Scientist: A tyrosine on one of the target's helices lies beside an exposed strand edge. The target is an Lrp/AsnC family transcriptional regulator from Allosediminivita pacifica, and the binder is a 72-residue minibinder.

Target: MAAPELPNAELAERAAVTPSTLARRLERLRTRGVLKGTRGLVHWPALGYEVEVSLRVTLDKTAPRAFDEFIAAAREVPEVLEIQTFLGSVDVRLAVIARDMAHYQQLYRERLLTLPHLADIEALMHVAQVKEGETVPL

Starting binder: GKIRVRMILEYRLLDGSIVEATARGKIDREKPVRAVDRMFKRLFKRAAKKMDPEDRKRFERYMKDYFEFFNQ

Predicted starting complex, target first:
């Protein structure tokens, strides 16, 4: 029996689990020592997520609870894997993944730009070119 | 209000090299769709200009849903 076809079968299985849930489960395994050798490294393209984005955000802090409200809303976005806060010119960094650029474009318009108290956003998008015939993200 | 936006694309080619492109602007968060789409389109055009024909063909195939190239 050949090894299971990883992209399609794995995508179907993982469709029941959001990216943020997967990230938390992997972090728990790392904390418990199960993933000692890799420290929770995930190769997202192999899981059907071809777009990785680091969003650097500056908030409009005239509202007293700008950080709290932003973070609470960002936690509700399944594609947001990580939220980091800073002191300085950048207030928050989000780690985001998406299946492809169409998914990211939709996510950006509908979920990320609608986050409360945004003033500036810088998106650093890493996209890995997929070889023909290896992945069908649609 | 308007949000200041900067997008940086790092696209990894099959040979491992990286093409980088940027786009920036201001987006009215209450009317974002057209402005967002224009920024992505500008970003992708700038990236494609830096690619040889074979890499550009692969890039455009990957980006087909976004470029609206197949909606003609």
């Amino acid at each position: 029996m050949a090894a299971p076809e990883l992209p399609n079968a794995e995508l179907a299985e993982r469709a029941a689990v959001t990216p943020s849930t997967l990230a938390r489960r992997l972090e728990r395994l790392r904390t418990r020592g199960v993933l000692k050798g890799t420290r929770g490294l995930v190769h997202w393209p192999a899981l059907g997520y071809e777009v990785e984005v680091s969003l650097r955000v500056t908030l409009d802090k005239t509202a007293p609870r700008a950080f709290d409200e932003f973070i609470a809303a960002a936690r509700e976005v399944p594609e947001v894997l990580e939220i980091q806060t800073f002191l300085g010119s950048v207030d928050v960094r989000l780690a985001v993944i998406a299946r492809d650029m169409a998914h990211y474009q939709q996510l950006y318009r509908e979920r990320l730009l609608t986050l409360p108290h945004l003033a500036d956003i810088e998106a650093l998008m890493h996209v890995a070119q997929v070889k023909e015939g290896e992945t069908v993200p649609l | 209000g308007k949000i200041r936006v900067r997008m940086i694309l790092e696209y990894r080619l099959l040979d491992g090299s990286i093409v980088e492109a940027t786009a920036r602007g201001k987006i009215d968060r209450e009317k974002p769709v057209r402005a967002v789409d224009r920024m992505f389109k500008r970003l992708f055009k700038r990236a494609a200009k830096k690619m040889d024909p074979e890499d550009r063909k692969r890039f455009e195939r990957y980006m087909k849903d976004y470029f609206e190239f197949f909606n003609q």

How do they meet?

Colleague: That tyrosine, Y108, touches binder residues M7, V36 and F40. The binder's first strand pairs with the target strand running from A119, while its helices cover target M101, Q105 and R109. All structures and binding effects here are predictions, and experiments might show something different.

Scientist: What comes of K2M, I3V, R6K and Y62E in the binder?

Colleague: The predicted effect is positive, and this mutant becomes the running best. On the first strand, V3 keeps target L118 and D120 but loses I121, K6 keeps the backbone pairing but gives up the salt bridge to target E122, and M2 has no lasting contact. On the second helix, E62 abandons the tyrosine's contacts with target E50, M101 and V127. Binder L9 gains target M125, but the contacts otherwise do little to explain the improvement.

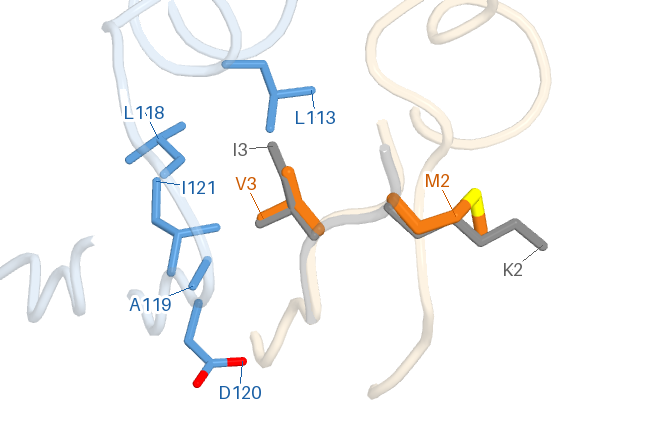
Binder I3V and K2M near target L118, A119, D120 and I121, with old side chains gray, new ones orange and target residues blue. The close-ups each come from a single predicted structure, whose polar contacts are dashed; the text goes by what most predictions agree on, which may be fewer bonds.

Scientist: And V3K on its own?

Colleague: It is predicted to weaken binding greatly. Lysine trades valine's packing against target L118 and D120 for a hydrogen bond to the L118 backbone, and binder R4 loses its backbone pairing with target A119. A branched nonpolar side chain probably seats this end of the strand better, and V3 stays.

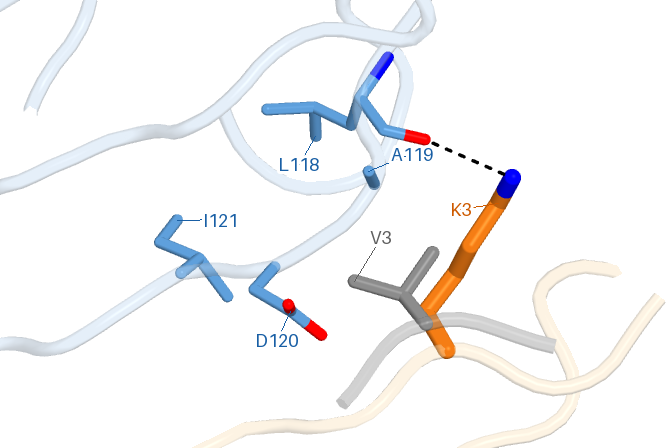
Binder V3K beside target L118, A119, D120 and I121.

Scientist: What about V5A, further along that strand?

Colleague: This substitution is predicted to be beneficial and joins the running best. Valine rests against target I121, whereas alanine only grazes I121 and Y108. Binder V3 now reaches I121, however, so the smaller side chain may let its neighbors settle closer.

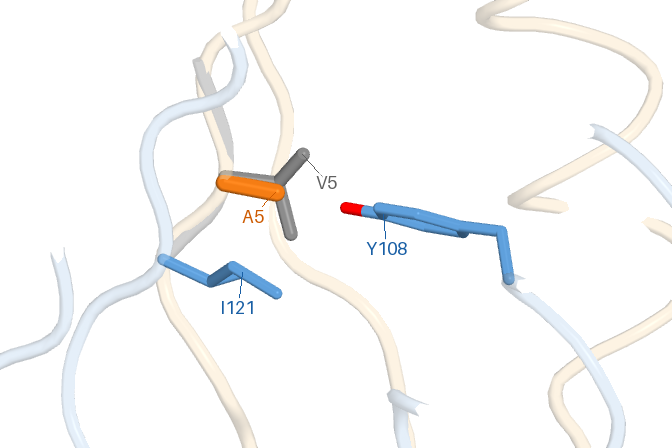
Binder V5A with target Y108 and I121.

Scientist: How do I27L, F40L and R61A fare?

Colleague: They are predicted to be strongly deleterious and are dropped. On the first helix, F40 contacts target M101, Y104, Q105 and Y108, while leucine retains only Q105. Position 27 still meets target Y108 and L113, and position 61 has no stable contact either way. Losing the ring is the likeliest cause, though this mutant doesn't isolate it.

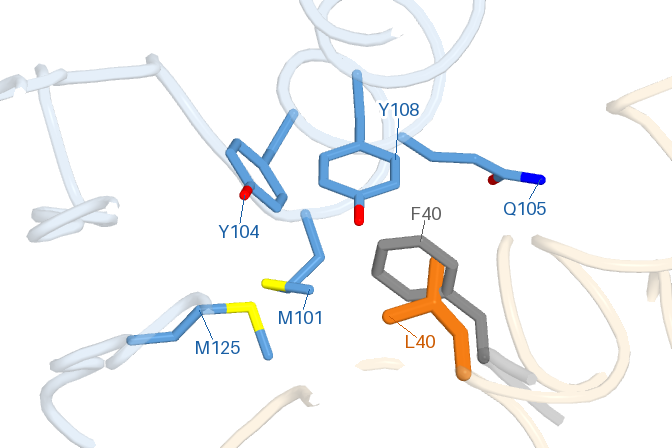
Binder F40L among target M101, Y104, Q105 and Y108.

Scientist: Suppose the substitutions are Y11E, R12G and E62M.

Colleague: The predicted effect is sharply negative, so the running best stands. Before, Y11 lies against target V127 and Q129, R12 pairs with their backbones, and E62 brushes Q129. The mutant cannot be placed reliably, leaving its contacts unknown. Removing a ring and adding a flexible glycine could loosen the strand's end.

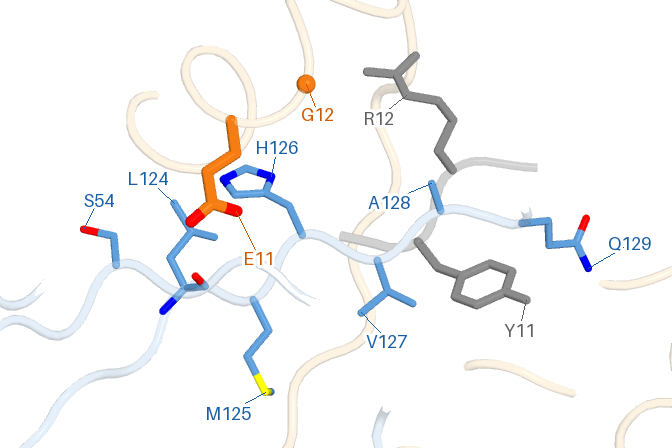
Binder Y11E and R12G, overlaid on the earlier pose, near target V127, A128 and Q129.

Scientist: What happens with M7I, Y11Q and F59V?

Colleague: Binding is predicted to weaken, and none is kept. I7 adds target A123 to methionine's contacts with Y108 and M125. Q11 still meets target V127 and hydrogen-bonds to the A128 backbone, but target Q129 loses its contacts with binder positions 11, 58 and 59, and its hydrogen bonds to R12 and L14. That release may outweigh the gains.

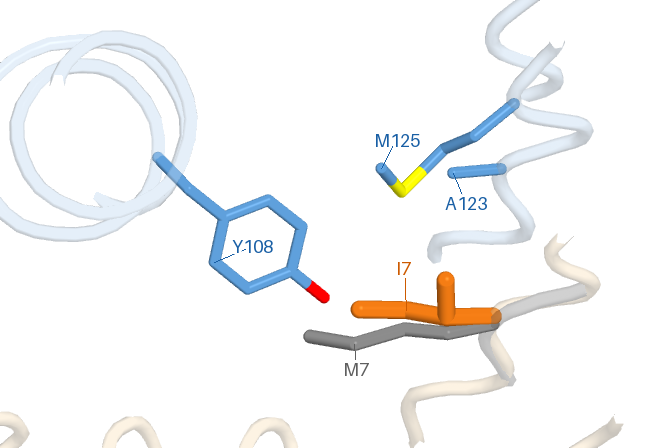
Binder M7I with target Y108, A123 and M125.

Scientist: And M7L, E10Q, L43V and Y66F together?

Colleague: They are predicted to be neutral, leaving the running best unchanged. L7 covers target Y108 and M125 as methionine does, Q10 preserves the strand pairing and the hydrogen bond to target H126, and position 43 remains marginal. Position 66 shifts from target Q105 to M101 and A102, while binder F70 picks up Q105. Similar side chains seem to do similar work.

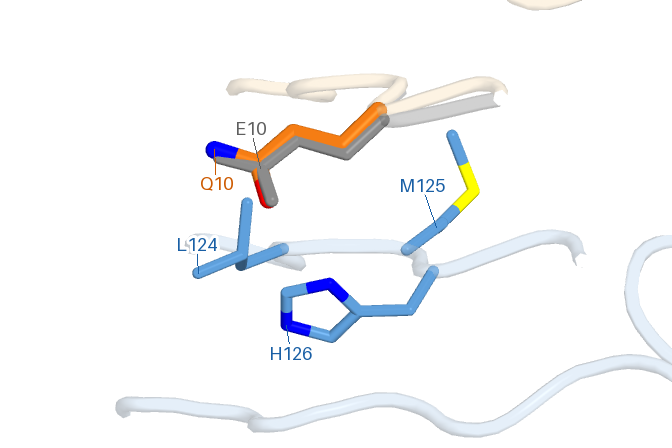
Binder E10Q alongside target L124, M125 and H126.

Scientist: What do K6Y, F44I and F67G do?

Colleague: They are predicted to strengthen binding, and all enter the running best. Y6, like lysine, pairs with target I121 and A123 and lies against E122. I44 loses phenylalanine's contact with target M101, and position 67 has no persistent contact before or after. Binder F70 gains target A102 and Q105. Tyrosine suits a strand, and smaller side chains may let the second helix shift, but no single substitution can take the credit.

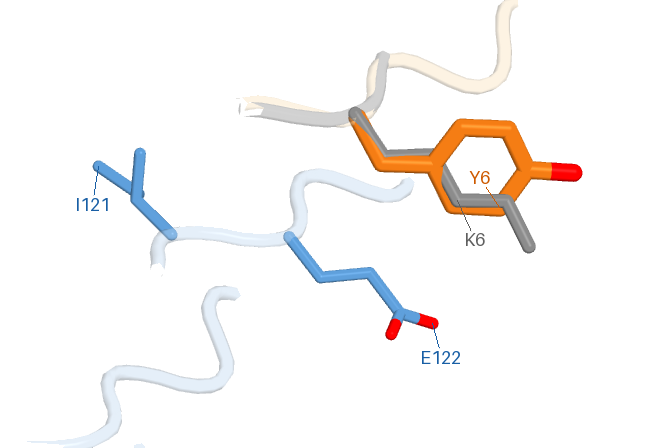
Binder K6Y next to target I121 and E122.

Scientist: How about A5W, Y6R, L9Y and E62M?

Colleague: That combination is predicted to be highly deleterious and is discarded. No dependable bound arrangement emerges. In the running best, A5 sits near target Y108 and I121, and L9 rests on target M125 and V127, so large rings might crowd the strand away. Arginine at position 6 is a weaker suspect, since the starting binder accommodates it.

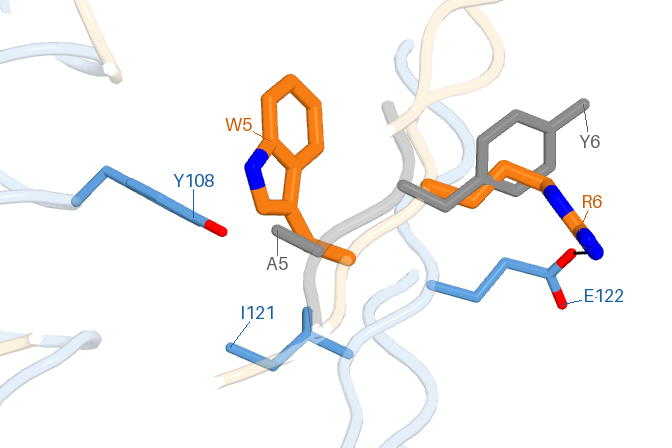
Binder Y6R and A5W near target Y108, I121 and E122.

Scientist: What is the result of Y11F, R29F and F40T?

Colleague: A large negative effect is predicted, with no trustworthy placement, so none carries forward. In the running best, Y11 hydrogen-bonds to target Q129, the loop residue R29 bonds to the backbone of target L113 and L115, and F40 covers the target helix. Phenylalanine side chains cannot supply those bonds, and threonine is much smaller than the ring it replaces. Any of these could contribute.

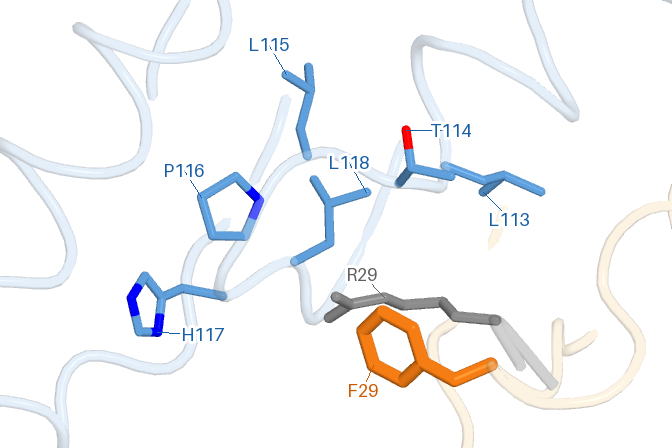
Binder R29F, overlaid on the earlier pose, by the target loop from L113 to L118.

Scientist: And R12W alone?

Colleague: It is predicted to weaken binding severely, so R12 remains. Arginine pairs through its backbone with target V127 and Q129, while the mutant has no reliable docked position. Those contacts don't explain the loss, because tryptophan has the same backbone. Its bulk or the missing charge may be responsible.

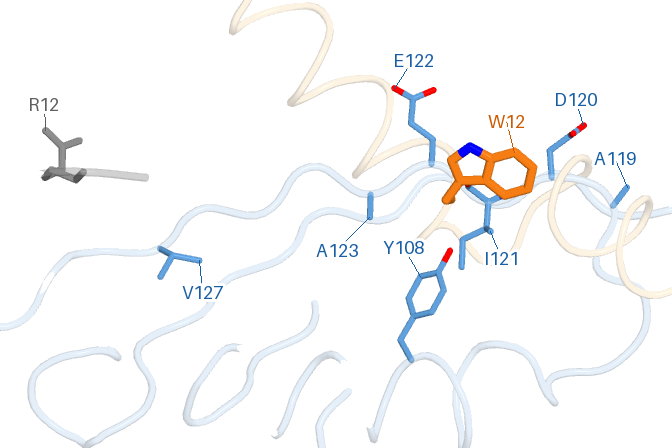
Binder R12W, overlaid on the earlier pose, with target residues including Y108, I121 and V127.

Scientist: What does R58I do on the second helix?

Colleague: It is predicted to be neutral and isn't adopted. Arginine leans on target Q129, which isoleucine scarcely reaches. Binder L9 also loses target M125, and F70 loses target A102, suggesting that these contacts are dispensable here.

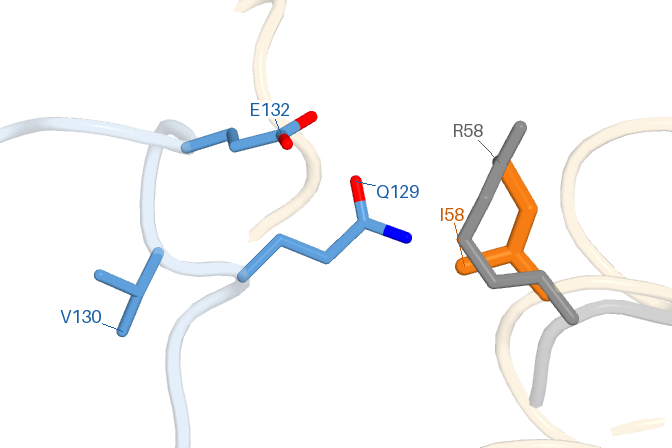
Binder R58I near target Q129, V130 and E132.

Scientist: And F40I, on the first helix?

Colleague: The predicted effect is strongly negative, and F40 stays. Isoleucine holds on to target Q105 but loses M101, Y104 and Y108, and binder R29 loses its bond to target L113. Here the substitution is isolated, and the shrunken footprint matches leucine's. Being nonpolar is apparently insufficient: this patch seems to need a broad, flat ring to span it.

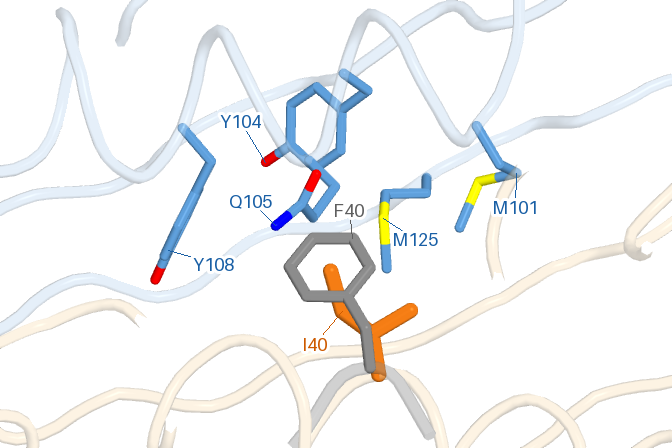
Binder F40I among target M101, Y104, Q105 and Y108.

Scientist: Where do R29Y, R58K, R61Y and Y66W lead?

Colleague: They are predicted to be very deleterious and are set aside. Y29 merely skims target L113, losing arginine's hydrogen bonds to the loop backbone. W66 gives up the hydrogen bond to target D100 while touching M101, A102 and Q105. K58 hardly meets target Q129, Y61 makes no lasting contact, and binder Y11 loses its bond to Q129. Lost hydrogen bonds plausibly matter, but their shares can't be separated.

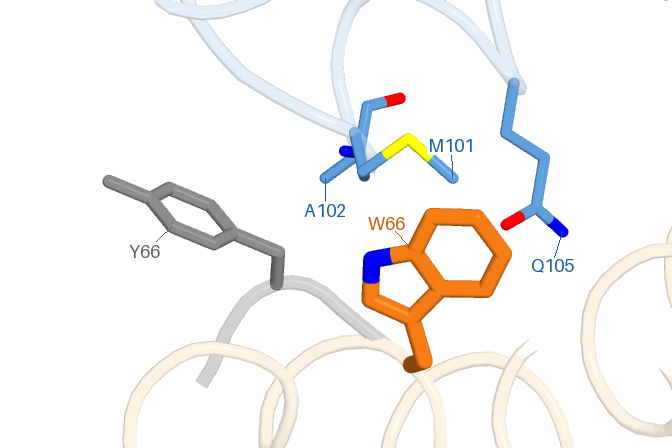
Binder Y66W with target M101, A102 and Q105, the old binder overlaid on the new pose.

Scientist: What about Y6K, E10Q and R58E?

Colleague: Predicted binding is essentially unchanged, as is the running best. K6 and Q10 preserve the backbone pairing, and Q10 still hydrogen-bonds to target H126, while E58 has only a glancing contact with target Q129. The tolerance for lysine suggests that tyrosine at position 6 is not essential.

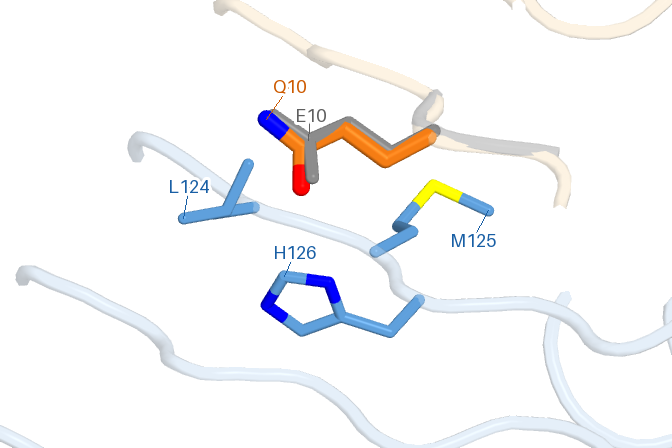
Binder E10Q facing target L124, M125 and H126.

Scientist: How does a mutant with I8R, Y11N, R58S and F70L compare?

Colleague: It is predicted to weaken binding drastically and is not retained. Its position on the target is uncertain. Beforehand, I8 pairs with the target strand and touches L124, Y11 covers target V127 and Q129, R58 also meets Q129, and F70 contacts target A102 and Q105. Disturbing strand and helix packing together may be too much.

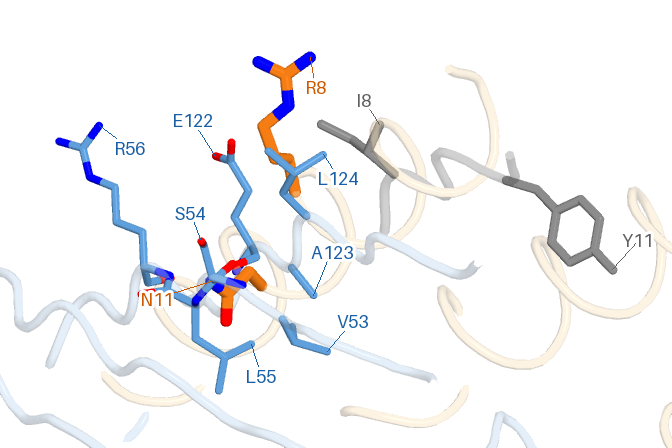
Binder I8R and Y11N, overlaid on the earlier pose, with target S54, R56, E122 and L124.

Scientist: And M7L, E10Q and V33D?

Colleague: The predicted effect is neutral, so the running best holds. L7 and Q10 reproduce the old contacts. On the first helix, D33 keeps valine's packing against target R109 and adds a salt bridge. Binder D37 already pairs with that arginine, which may be why another acid brings no evident gain.

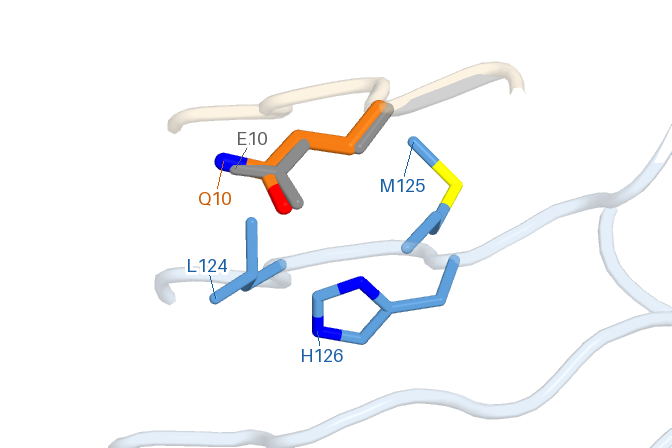
Binder E10Q beside target L124, M125 and H126.

Scientist: Which design is best overall?

Colleague: The one produced by K6Y, F44I and F67G, which is predicted to bind far better than the start. Relative to the starting binder, it carries K2M, I3V, V5A, R6Y, F44I, Y62E and F67G.

Final binder: GMVRAYMILEYRLLDGSIVEATARGKIDREKPVRAVDRMFKRLIKRAAKKMDPEDRKRFEREMKDYGEFFNQ

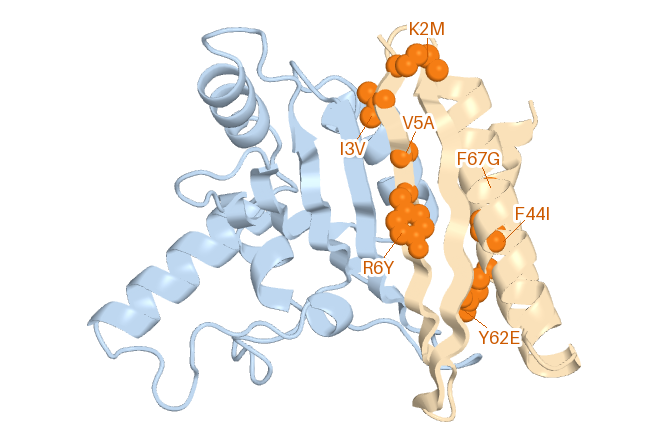
The final complex, with the target pale blue, the binder pale orange and side chains that differ from the start as orange spheres.

Scientist: So what does this target want from a binder?

Colleague: The predictions favor a strand whose backbone, at positions 4, 6, 8, 10 and 12, pairs with the target from A119 to Q129. Single substitutions support valine over lysine at position 3, a small alanine at 5 and arginine over tryptophan at 12. They also favor phenylalanine at 40, spread across target M101, Y104, Q105 and Y108.

With less certainty, since the evidence comes from combined substitutions, they favor tyrosine at 11 against target V127 and Q129, and arginine at 29 donating hydrogen bonds to the target loop. There is latitude at binder positions 6 and 58, and room for leucine at 7, glutamine at 10 and aspartate at 33. The predictions argue against replacing the ring at 40 with an aliphatic side chain, disturbing either end of the paired strand and, more tentatively, crowding positions 5 and 9 with large rings.